Designing a minibinder for a DUF559 protein

The target is a DUF559 domain-containing protein from the Parcubacteria group.

Target sequence: MTDLYNKKEYTFIRRKLRKETPKGEQILWQKLRRKTLGCKFRRQYGIGKYVVDFYCQELRLAIEVDGITHEDKADYEKERNQFLKCKNIKVLHFRSEEIFYNLDNLVEGLYNLCEELKTKL

Starting binder: MTEPEKMLKKFMDEAIKKAEGINTAKEFKKLAEKIYEEQKGKMTEDEKDLVELFIAYADKEFPFYLGGDFEQEDAKDIAEDFFNLVLNQ

A model of the two together, with the target as the first chain:
Amino acid sequence: MTDLYNKKEYTFIRRKLRKETPKGEQILWQKLRRKTLGCKFRRQYGIGKYVVDFYCQELRLAIEVDGITHEDKADYEKERNQFLKCKNIKVLHFRSEEIFYNLDNLVEGLYNLCEELKTKL
Amino acid sequence: MTEPEKMLKKFMDEAIKKAEGINTAKEFKKLAEKIYEEQKGKMTEDEKDLVELFIAYADKEFPFYLGGDFEQEDAKDIAEDFFNLVLNQ
Repeated sequence: MTDLYNKKEYTFIRRKLRKETPKGEQILWQKLRRKTLGCKFRRQYGIGKYVVDFYCQELRLAIEVDGITHEDKADYEKERNQFLKCKNIKVLHFRSEEIFYNLDNLVEGLYNLCEELKTKL
Repeated sequence: MTEPEKMLKKFMDEAIKKAEGINTAKEFKKLAEKIYEEQKGKMTEDEKDLVELFIAYADKEFPFYLGGDFEQEDAKDIAEDFFNLVLNQ
């Protein structure tokens, strides 16, 4: 029996390859990579059927830059937020403007949050 | 894991191991392409598709690793993060 209906299409990955690389994500990644904040972040990390922009497994902390901005995605975002909450994943949302124009304060706040979450482990 | 996923894992492990001493993402891409050209004759179409997708993904990551500070650990992170995406698709 052929299992064609279960064949993976890798839709998110293919869509990502077609898009311009987001500048906000590039800038923020320089502050997260190589355990710069004292914990390991991953990029474009899959959690169930969803993908988050950055994820620290140790702290169960996800970071989203800009998120989904179209109203026609509202049900998807509600379902996604419920799923992540059920997995005890904390989600931070930043706008690219905060990254472009307020990076130092953003990173300081993120560092403090990471330290706080470590005390709760 | 599917057979293409098992092939991808073996491919990525070899590329990461051979990435020791490589210090740019461009060099890593060329390494991965070389390994792929040597091995693709023994791959199914689905296996080739997935390995090619990995190579394209790694190339897209290039802007995140500018300035010649790329290390074997970055190659490992790229591969592991890609594999996570594959397993969760």

Every structure and change in binding here is predicted, not measured.

Binder Leu50 and Val86 rest against target Tyr10, and binder Phe82 against target Ile13. Is predicted binding better after p.Leu50Lys + p.Phe82Trp + p.Val86Lys, or not?

Result: Not. It's far worse, with no reliable pose. Added charge and bulk probably suit this hydrophobic patch poorly. The starting design remains the baseline, which only improvements replace.

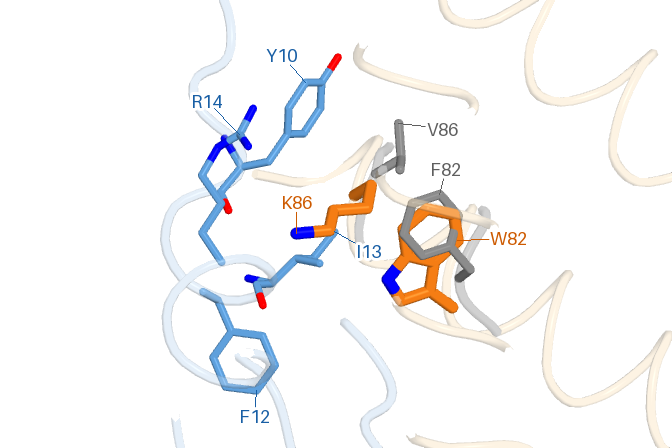
p.Val86Lys and p.Phe82Trp overlaid on the earlier pose near target Tyr10 and Ile13, with old side chains gray, new ones orange and target residues blue. These views use one predicted model apiece and draw its polar contacts as dashes; only those that persist from model to model count as bonds in the text.

Binder Lys60 contacts target Leu17 and Lys19, Glu61 pairs with target Lys16 and Arg43, and Leu87 grazes target Lys8. With p.Lys60Arg + p.Glu61Arg + p.Leu87Phe, would the modelled complex be more or less stable?

Result: Far less stable, with no dependable pose. Arginine at 61 plausibly repels the glutamate's former partners.

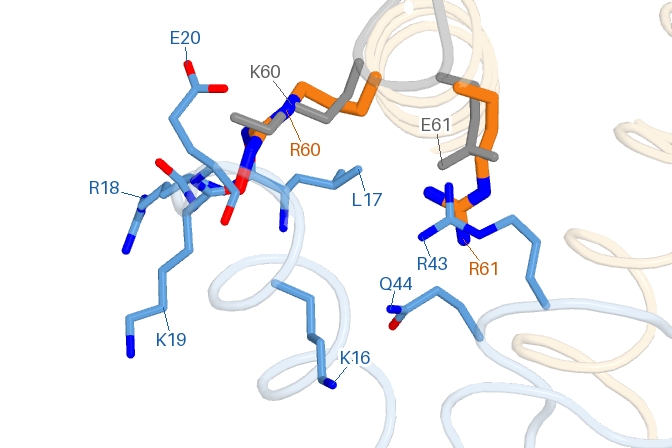
p.Lys60Arg and p.Glu61Arg near target Lys16, Leu17 and Arg43.

Binder Tyr57 lies against target Lys16, Phe64 spans target Thr21, Glu25, Gln26, Trp29 and Arg43, and Glu71 pairs with target Arg34. Does p.Tyr57Ala + p.Phe64Asn + p.Glu71Asn strengthen or weaken the predicted complex?

Result: Strengthens it, giving a new baseline. Ala57 barely reaches target Leu17, Asn64 hydrogen-bonds to target Thr21 and Gln26, and Asn71 to target Arg34. A small amide may suit the polar surroundings of 64, but the credit cannot be divided.

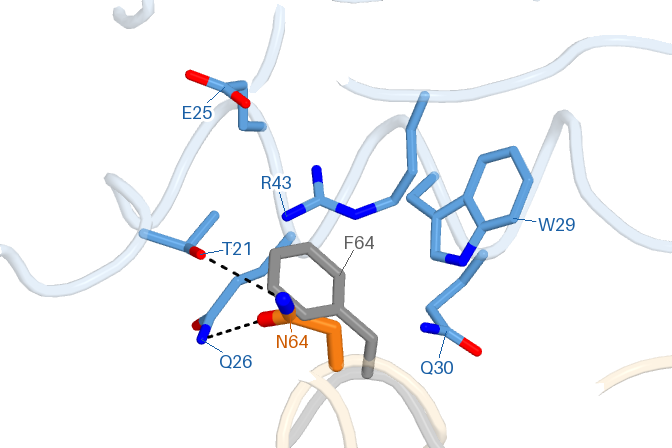
p.Phe64Asn among target Thr21, Gln26 and Trp29.

Binder Asp46 forms a salt bridge with target Lys7, Glu61 pairs with target Lys16 and Arg43, and Phe70 brushes target Arg34. Which direction does predicted affinity move with p.Asp46Glu + p.Glu61Gln + p.Phe70Ile?

Result: Downward. Glu46 and Ile70 hardly touch the target, while Gln61 hydrogen-bonds to target Lys16, Lys19 and Thr21. Those bonds apparently cannot replace the lost salt bridges.

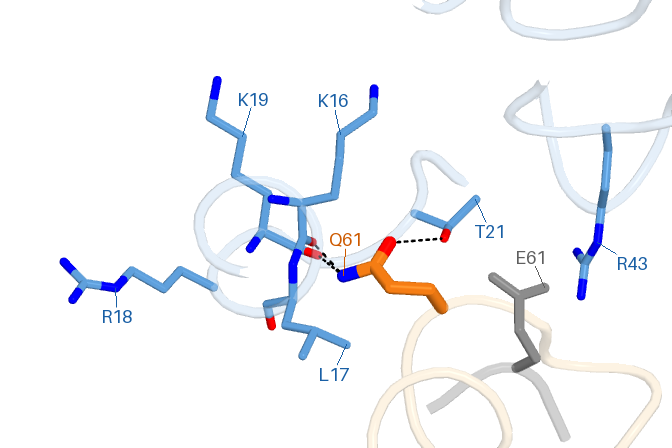
p.Glu61Gln near target Lys16, Thr21 and Arg43.

Binder Asp49 pairs with target Arg14, and Leu66 skims target Gln30. Binder Lys60 bonds to the target backbone at Leu17 and Lys19 and pairs with target Glu20. Is predicted binding better after p.Asp49Asn + p.Lys60Asn + p.Leu66Ile?

Result: No, it's worse. Ile66 settles against target Gln30, but Asn49 makes no lasting contact and Asn60 merely leans on target Leu17. The lost polar links probably outweigh the added packing.

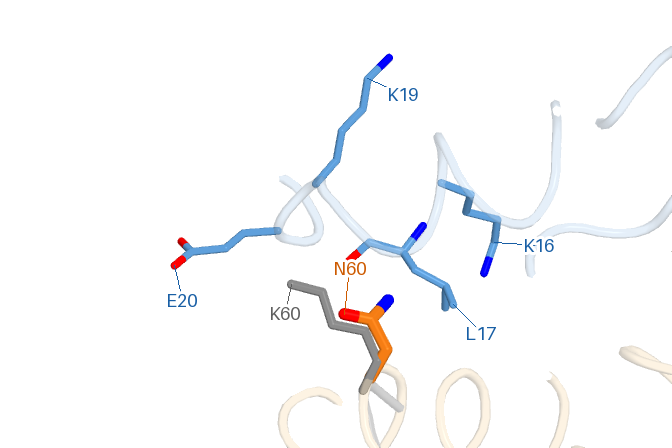
p.Lys60Asn near target Leu17, Lys19 and Glu20.

Binder Asp81, in helix 4, forms a salt bridge with target Arg42. If p.Asp81Asn went in, would the modelled complex be more or less stable?

Result: More stable, and this becomes the baseline. Asn81 hydrogen-bonds to target Arg42 and the backbone of target Arg43. Unlike aspartate, an amide can donate hydrogen bonds as well as accept them, which may explain the gain.

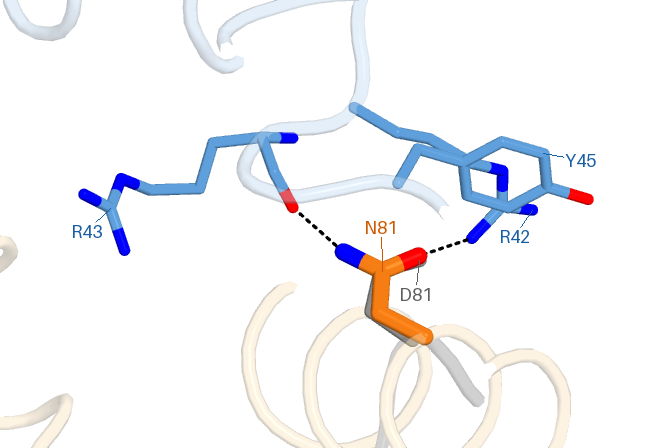
p.Asp81Asn beside target Arg42 and Arg43.

Binder Leu53 nestles against target Tyr10, Ile13 and Arg14, Asn88 against target Gly48, and Gln89 against target Tyr10 and Ile13. Does p.Leu53Tyr + p.Asn88Ser + p.Gln89Val strengthen or weaken the predicted complex?

Result: Weakens it greatly. Tyr53 hydrogen-bonds to target Arg14, Ser88 scarcely makes contact, and Val89 moves to target Phe12. Binder positions 53, 85 and 89 all lose target Ile13, suggesting disrupted hydrophobic packing.

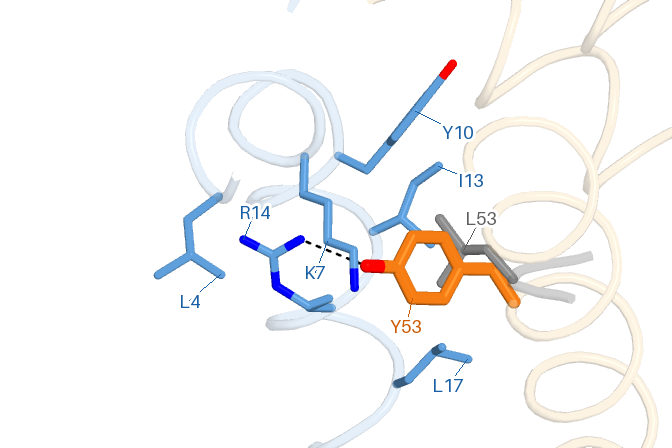
p.Leu53Tyr near target Tyr10, Ile13 and Arg14.

Binder Glu61, in helix 3, pairs with target Arg43. Which way does predicted affinity move with p.Glu61Arg alone?

Result: Sharply downward. Arg61 lies against target Gln44 instead, and neighbouring binder Lys60 loses its bridge to target Glu20. This isolated reversal suggests that the basic surface here favors an acid.

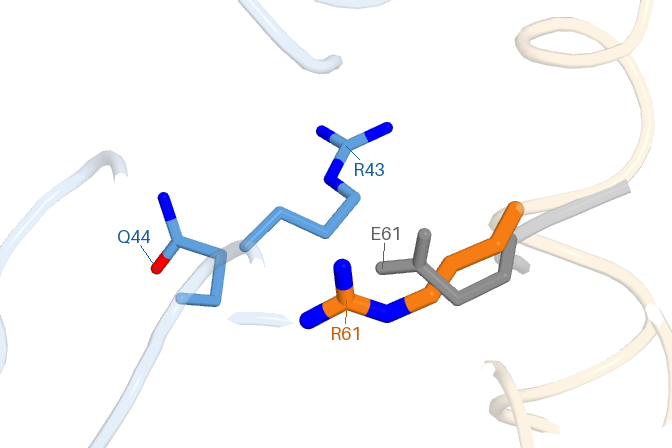
p.Glu61Arg near target Arg43 and Gln44.

Binder Glu73 pairs with target Lys40, Asp74 pairs with target Arg33 and Arg34, and Val86 grazes target Tyr10 and Ile13. Is predicted binding better after p.Glu73Leu + p.Asp74Pro + p.Val86Met, or not?

Result: Not. It's much worse, and no trustworthy pose emerges. Removing the acids likely costs their salt bridges, and proline may also distort helix 4.

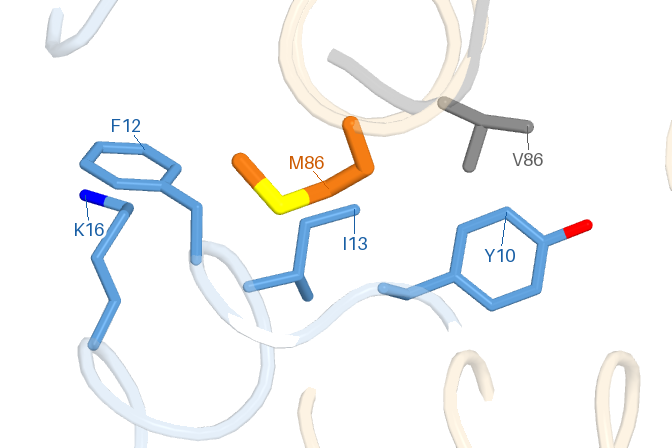
p.Val86Met overlaid on the earlier pose near target Tyr10 and Ile13.

Binder Glu5 brushes target Tyr10, Leu85 sits on target Ile13, and Gln89 touches both. With p.Glu5Asp + p.Leu85Arg + p.Gln89Tyr, would the modelled complex be more or less stable?

Result: Much less stable, with an uncertain pose. Arginine at a hydrophobic contact is one plausible cause.

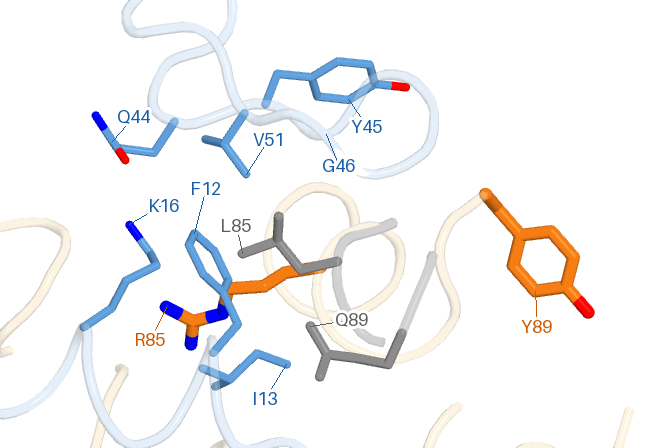
p.Leu85Arg and p.Gln89Tyr overlaid on the earlier pose near target Phe12 and Ile13.

Binder Glu52 hydrogen-bonds to target Thr2, while Asp77 and Glu80 pair with target Lys40 and Arg42, respectively. Does p.Glu52Lys + p.Asp77Arg + p.Glu80Gln strengthen or weaken the predicted complex?

Result: Weakens it severely, leaving no credible pose. The binder probably loses its charge match with this basic stretch.

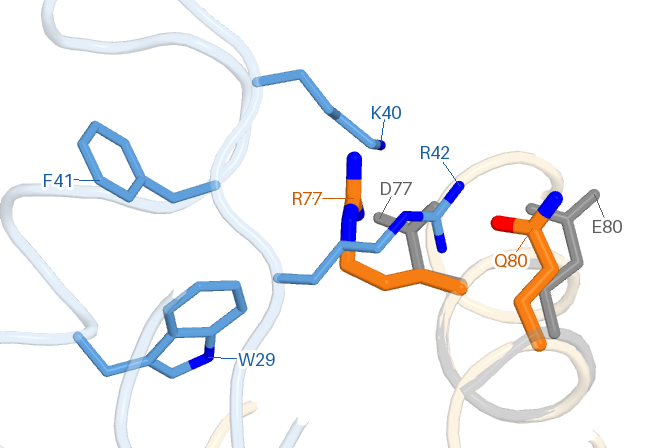
p.Asp77Arg and p.Glu80Gln overlaid on the earlier pose near target Lys40 and Arg42.

Binder Asp49 pairs with target Lys7 and Arg14, while loop residues Leu66 and Gly67 make no sustained contact. Which direction does predicted affinity move with p.Asp49Tyr + p.Leu66Pro + p.Gly67Asp?

Result: Upward, so these join the baseline. Tyr49 lies against target Tyr10 and hydrogen-bonds to target Arg14, Pro66 meets target Gln30, and Asp67 stays free. Tyrosine may help by combining packing with polarity, and proline by stiffening the loop, though neither is tested alone.

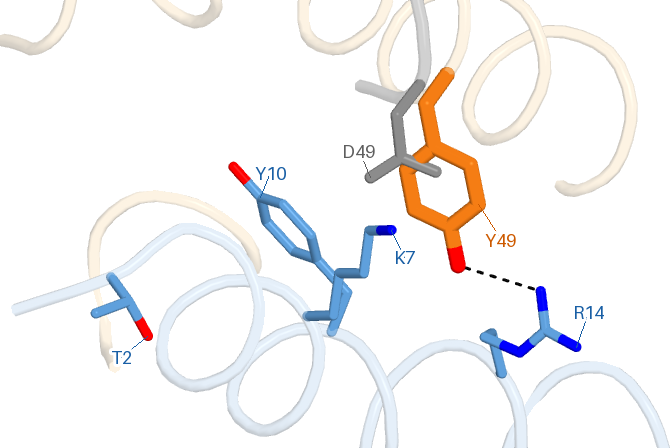
p.Asp49Tyr near target Lys7, Tyr10 and Arg14.

Binder Asp74 bridges to target Arg33 and Arg34. Is predicted binding better after p.Asp74Trp, or not?

Result: Not. It's far worse. Trp74 only rests against target Arg33, which also loses its bonds to binder Asp69. An aromatic ring seems a poor replacement for negative charge beside these arginines.

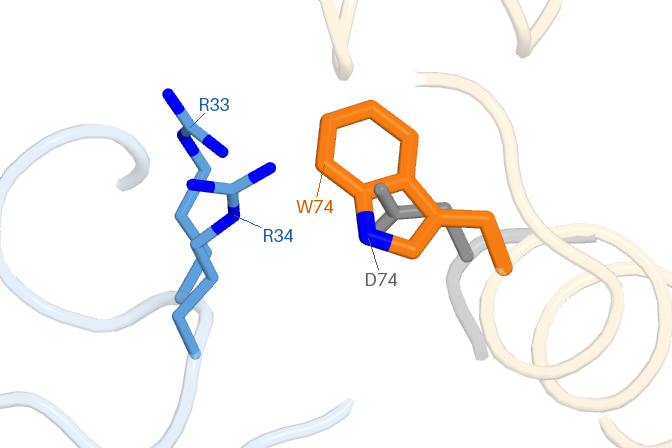
p.Asp74Trp beside target Arg33 and Arg34.

Binder Tyr49 engages target Tyr10 and Arg14, Glu61 pairs with target Arg43, and Asn81 bonds to target Arg42 and Arg43. With p.Tyr49Ala + p.Glu61Leu + p.Asn81Gln, would the modelled complex be more or less stable?

Result: Far less stable. Ala49 and Gln81 only skim the target, and Leu61 has no regular partner. Any of these losses could be responsible.

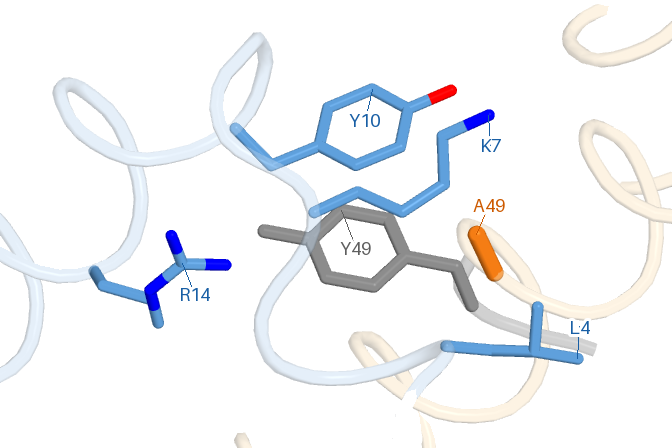
p.Tyr49Ala near target Leu4, Tyr10 and Arg14.

Binder Asn64 hydrogen-bonds to target Thr21, Asp69 pairs with target Arg33 and Arg34, and Asn84 bonds to target Tyr45 and Gly46. Does p.Asn64Arg + p.Asp69Val + p.Asn84Val strengthen or weaken the predicted complex?

Result: Weakens it greatly, and the pose is unresolved. Valine side chains cannot make those polar bonds, and Arg64 may repel target Arg43.

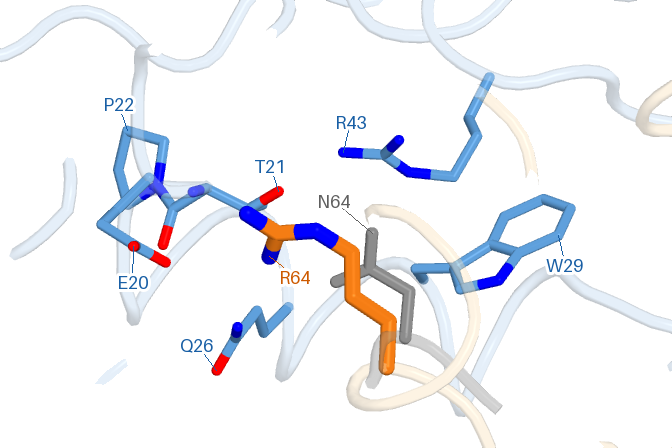
p.Asn64Arg overlaid on the earlier pose near target Thr21, Trp29 and Arg43.

Binder Lys60 touches target Leu17 and pairs with target Glu20, while Asn64 and Asn71 bond to target Thr21 and Arg34, respectively. Which way does predicted affinity move with p.Lys60Leu + p.Asn64Lys + p.Asn71Glu?

Result: Steeply downward, without a reliable pose. Since the starting design accommodates Glu71, suspicion falls more on positions 60 and 64.

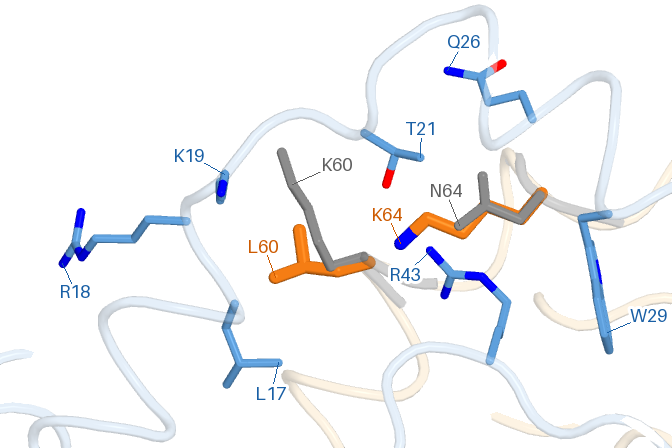
p.Asn64Lys and p.Lys60Leu near target Leu17, Thr21 and Arg43.

Binder Lys60 and Glu80 pair with target Glu20 and Arg42, respectively, and Asn64 bonds to target Thr21. Is predicted binding better after p.Lys60His + p.Asn64Ala + p.Glu80Arg, or not?

Result: Not. It's much worse. His60 bonds to the target backbone at Lys16 and Lys19, Ala64 keeps only a backbone bond to target Gln30, and Arg80 sits near target Arg42. Repulsion and lost pairings probably combine.

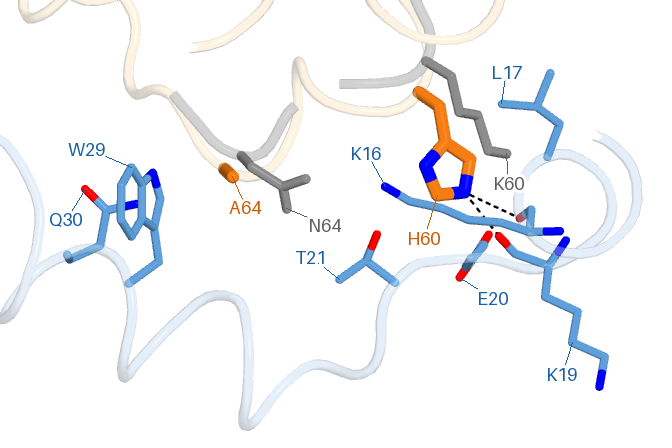
p.Lys60His and p.Asn64Ala near target Lys16, Glu20 and Thr21.

The best design carries p.Asp49Tyr + p.Tyr57Ala + p.Phe64Asn + p.Leu66Pro + p.Gly67Asp + p.Glu71Asn + p.Asp81Asn. Its predicted binding is far better than the start's, and its interface is modelled with confidence.

Final binder: MTEPEKMLKKFMDEAIKKAEGINTAKEFKKLAEKIYEEQKGKMTEDEKYLVELFIAAADKEFPNYPDGDFNQEDAKDIAENFFNLVLNQ

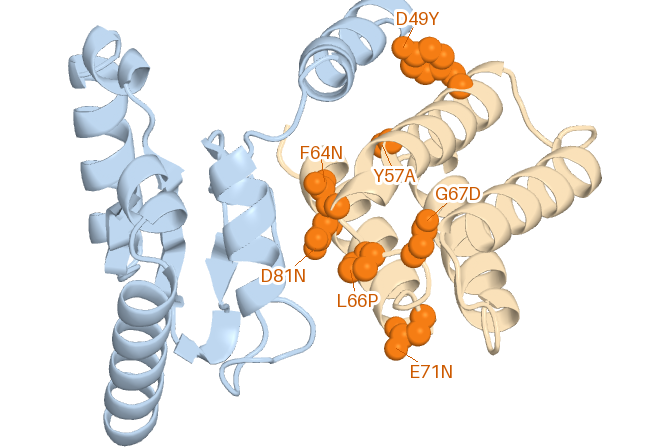
The final complex, with the target pale blue, the binder pale orange and substituted side chains as orange spheres.

The predictions favor hydrophobic binder residues at 50, 53, 82 and 85 against target Tyr10 and Ile13, with Tyr49 alongside reaching target Arg14. They favor acids at binder positions 61, 69, 73, 74, 77 and 80, facing target Arg33, Arg34, Lys40, Arg42 and Arg43, and binder Lys60 opposite target Glu20. Asparagines suit binder positions 64, 71, 81 and 84, where they make hydrogen bonds.

The evidence is clearest for Glu61, Asp74 and Asn81, where substitutions are tested singly, and the rest is inferred from combinations and contacts. The predictions argue against positive charge facing the target's basic residues, charge or extra bulk in the hydrophobic patch, and nonpolar side chains in place of the interface acids.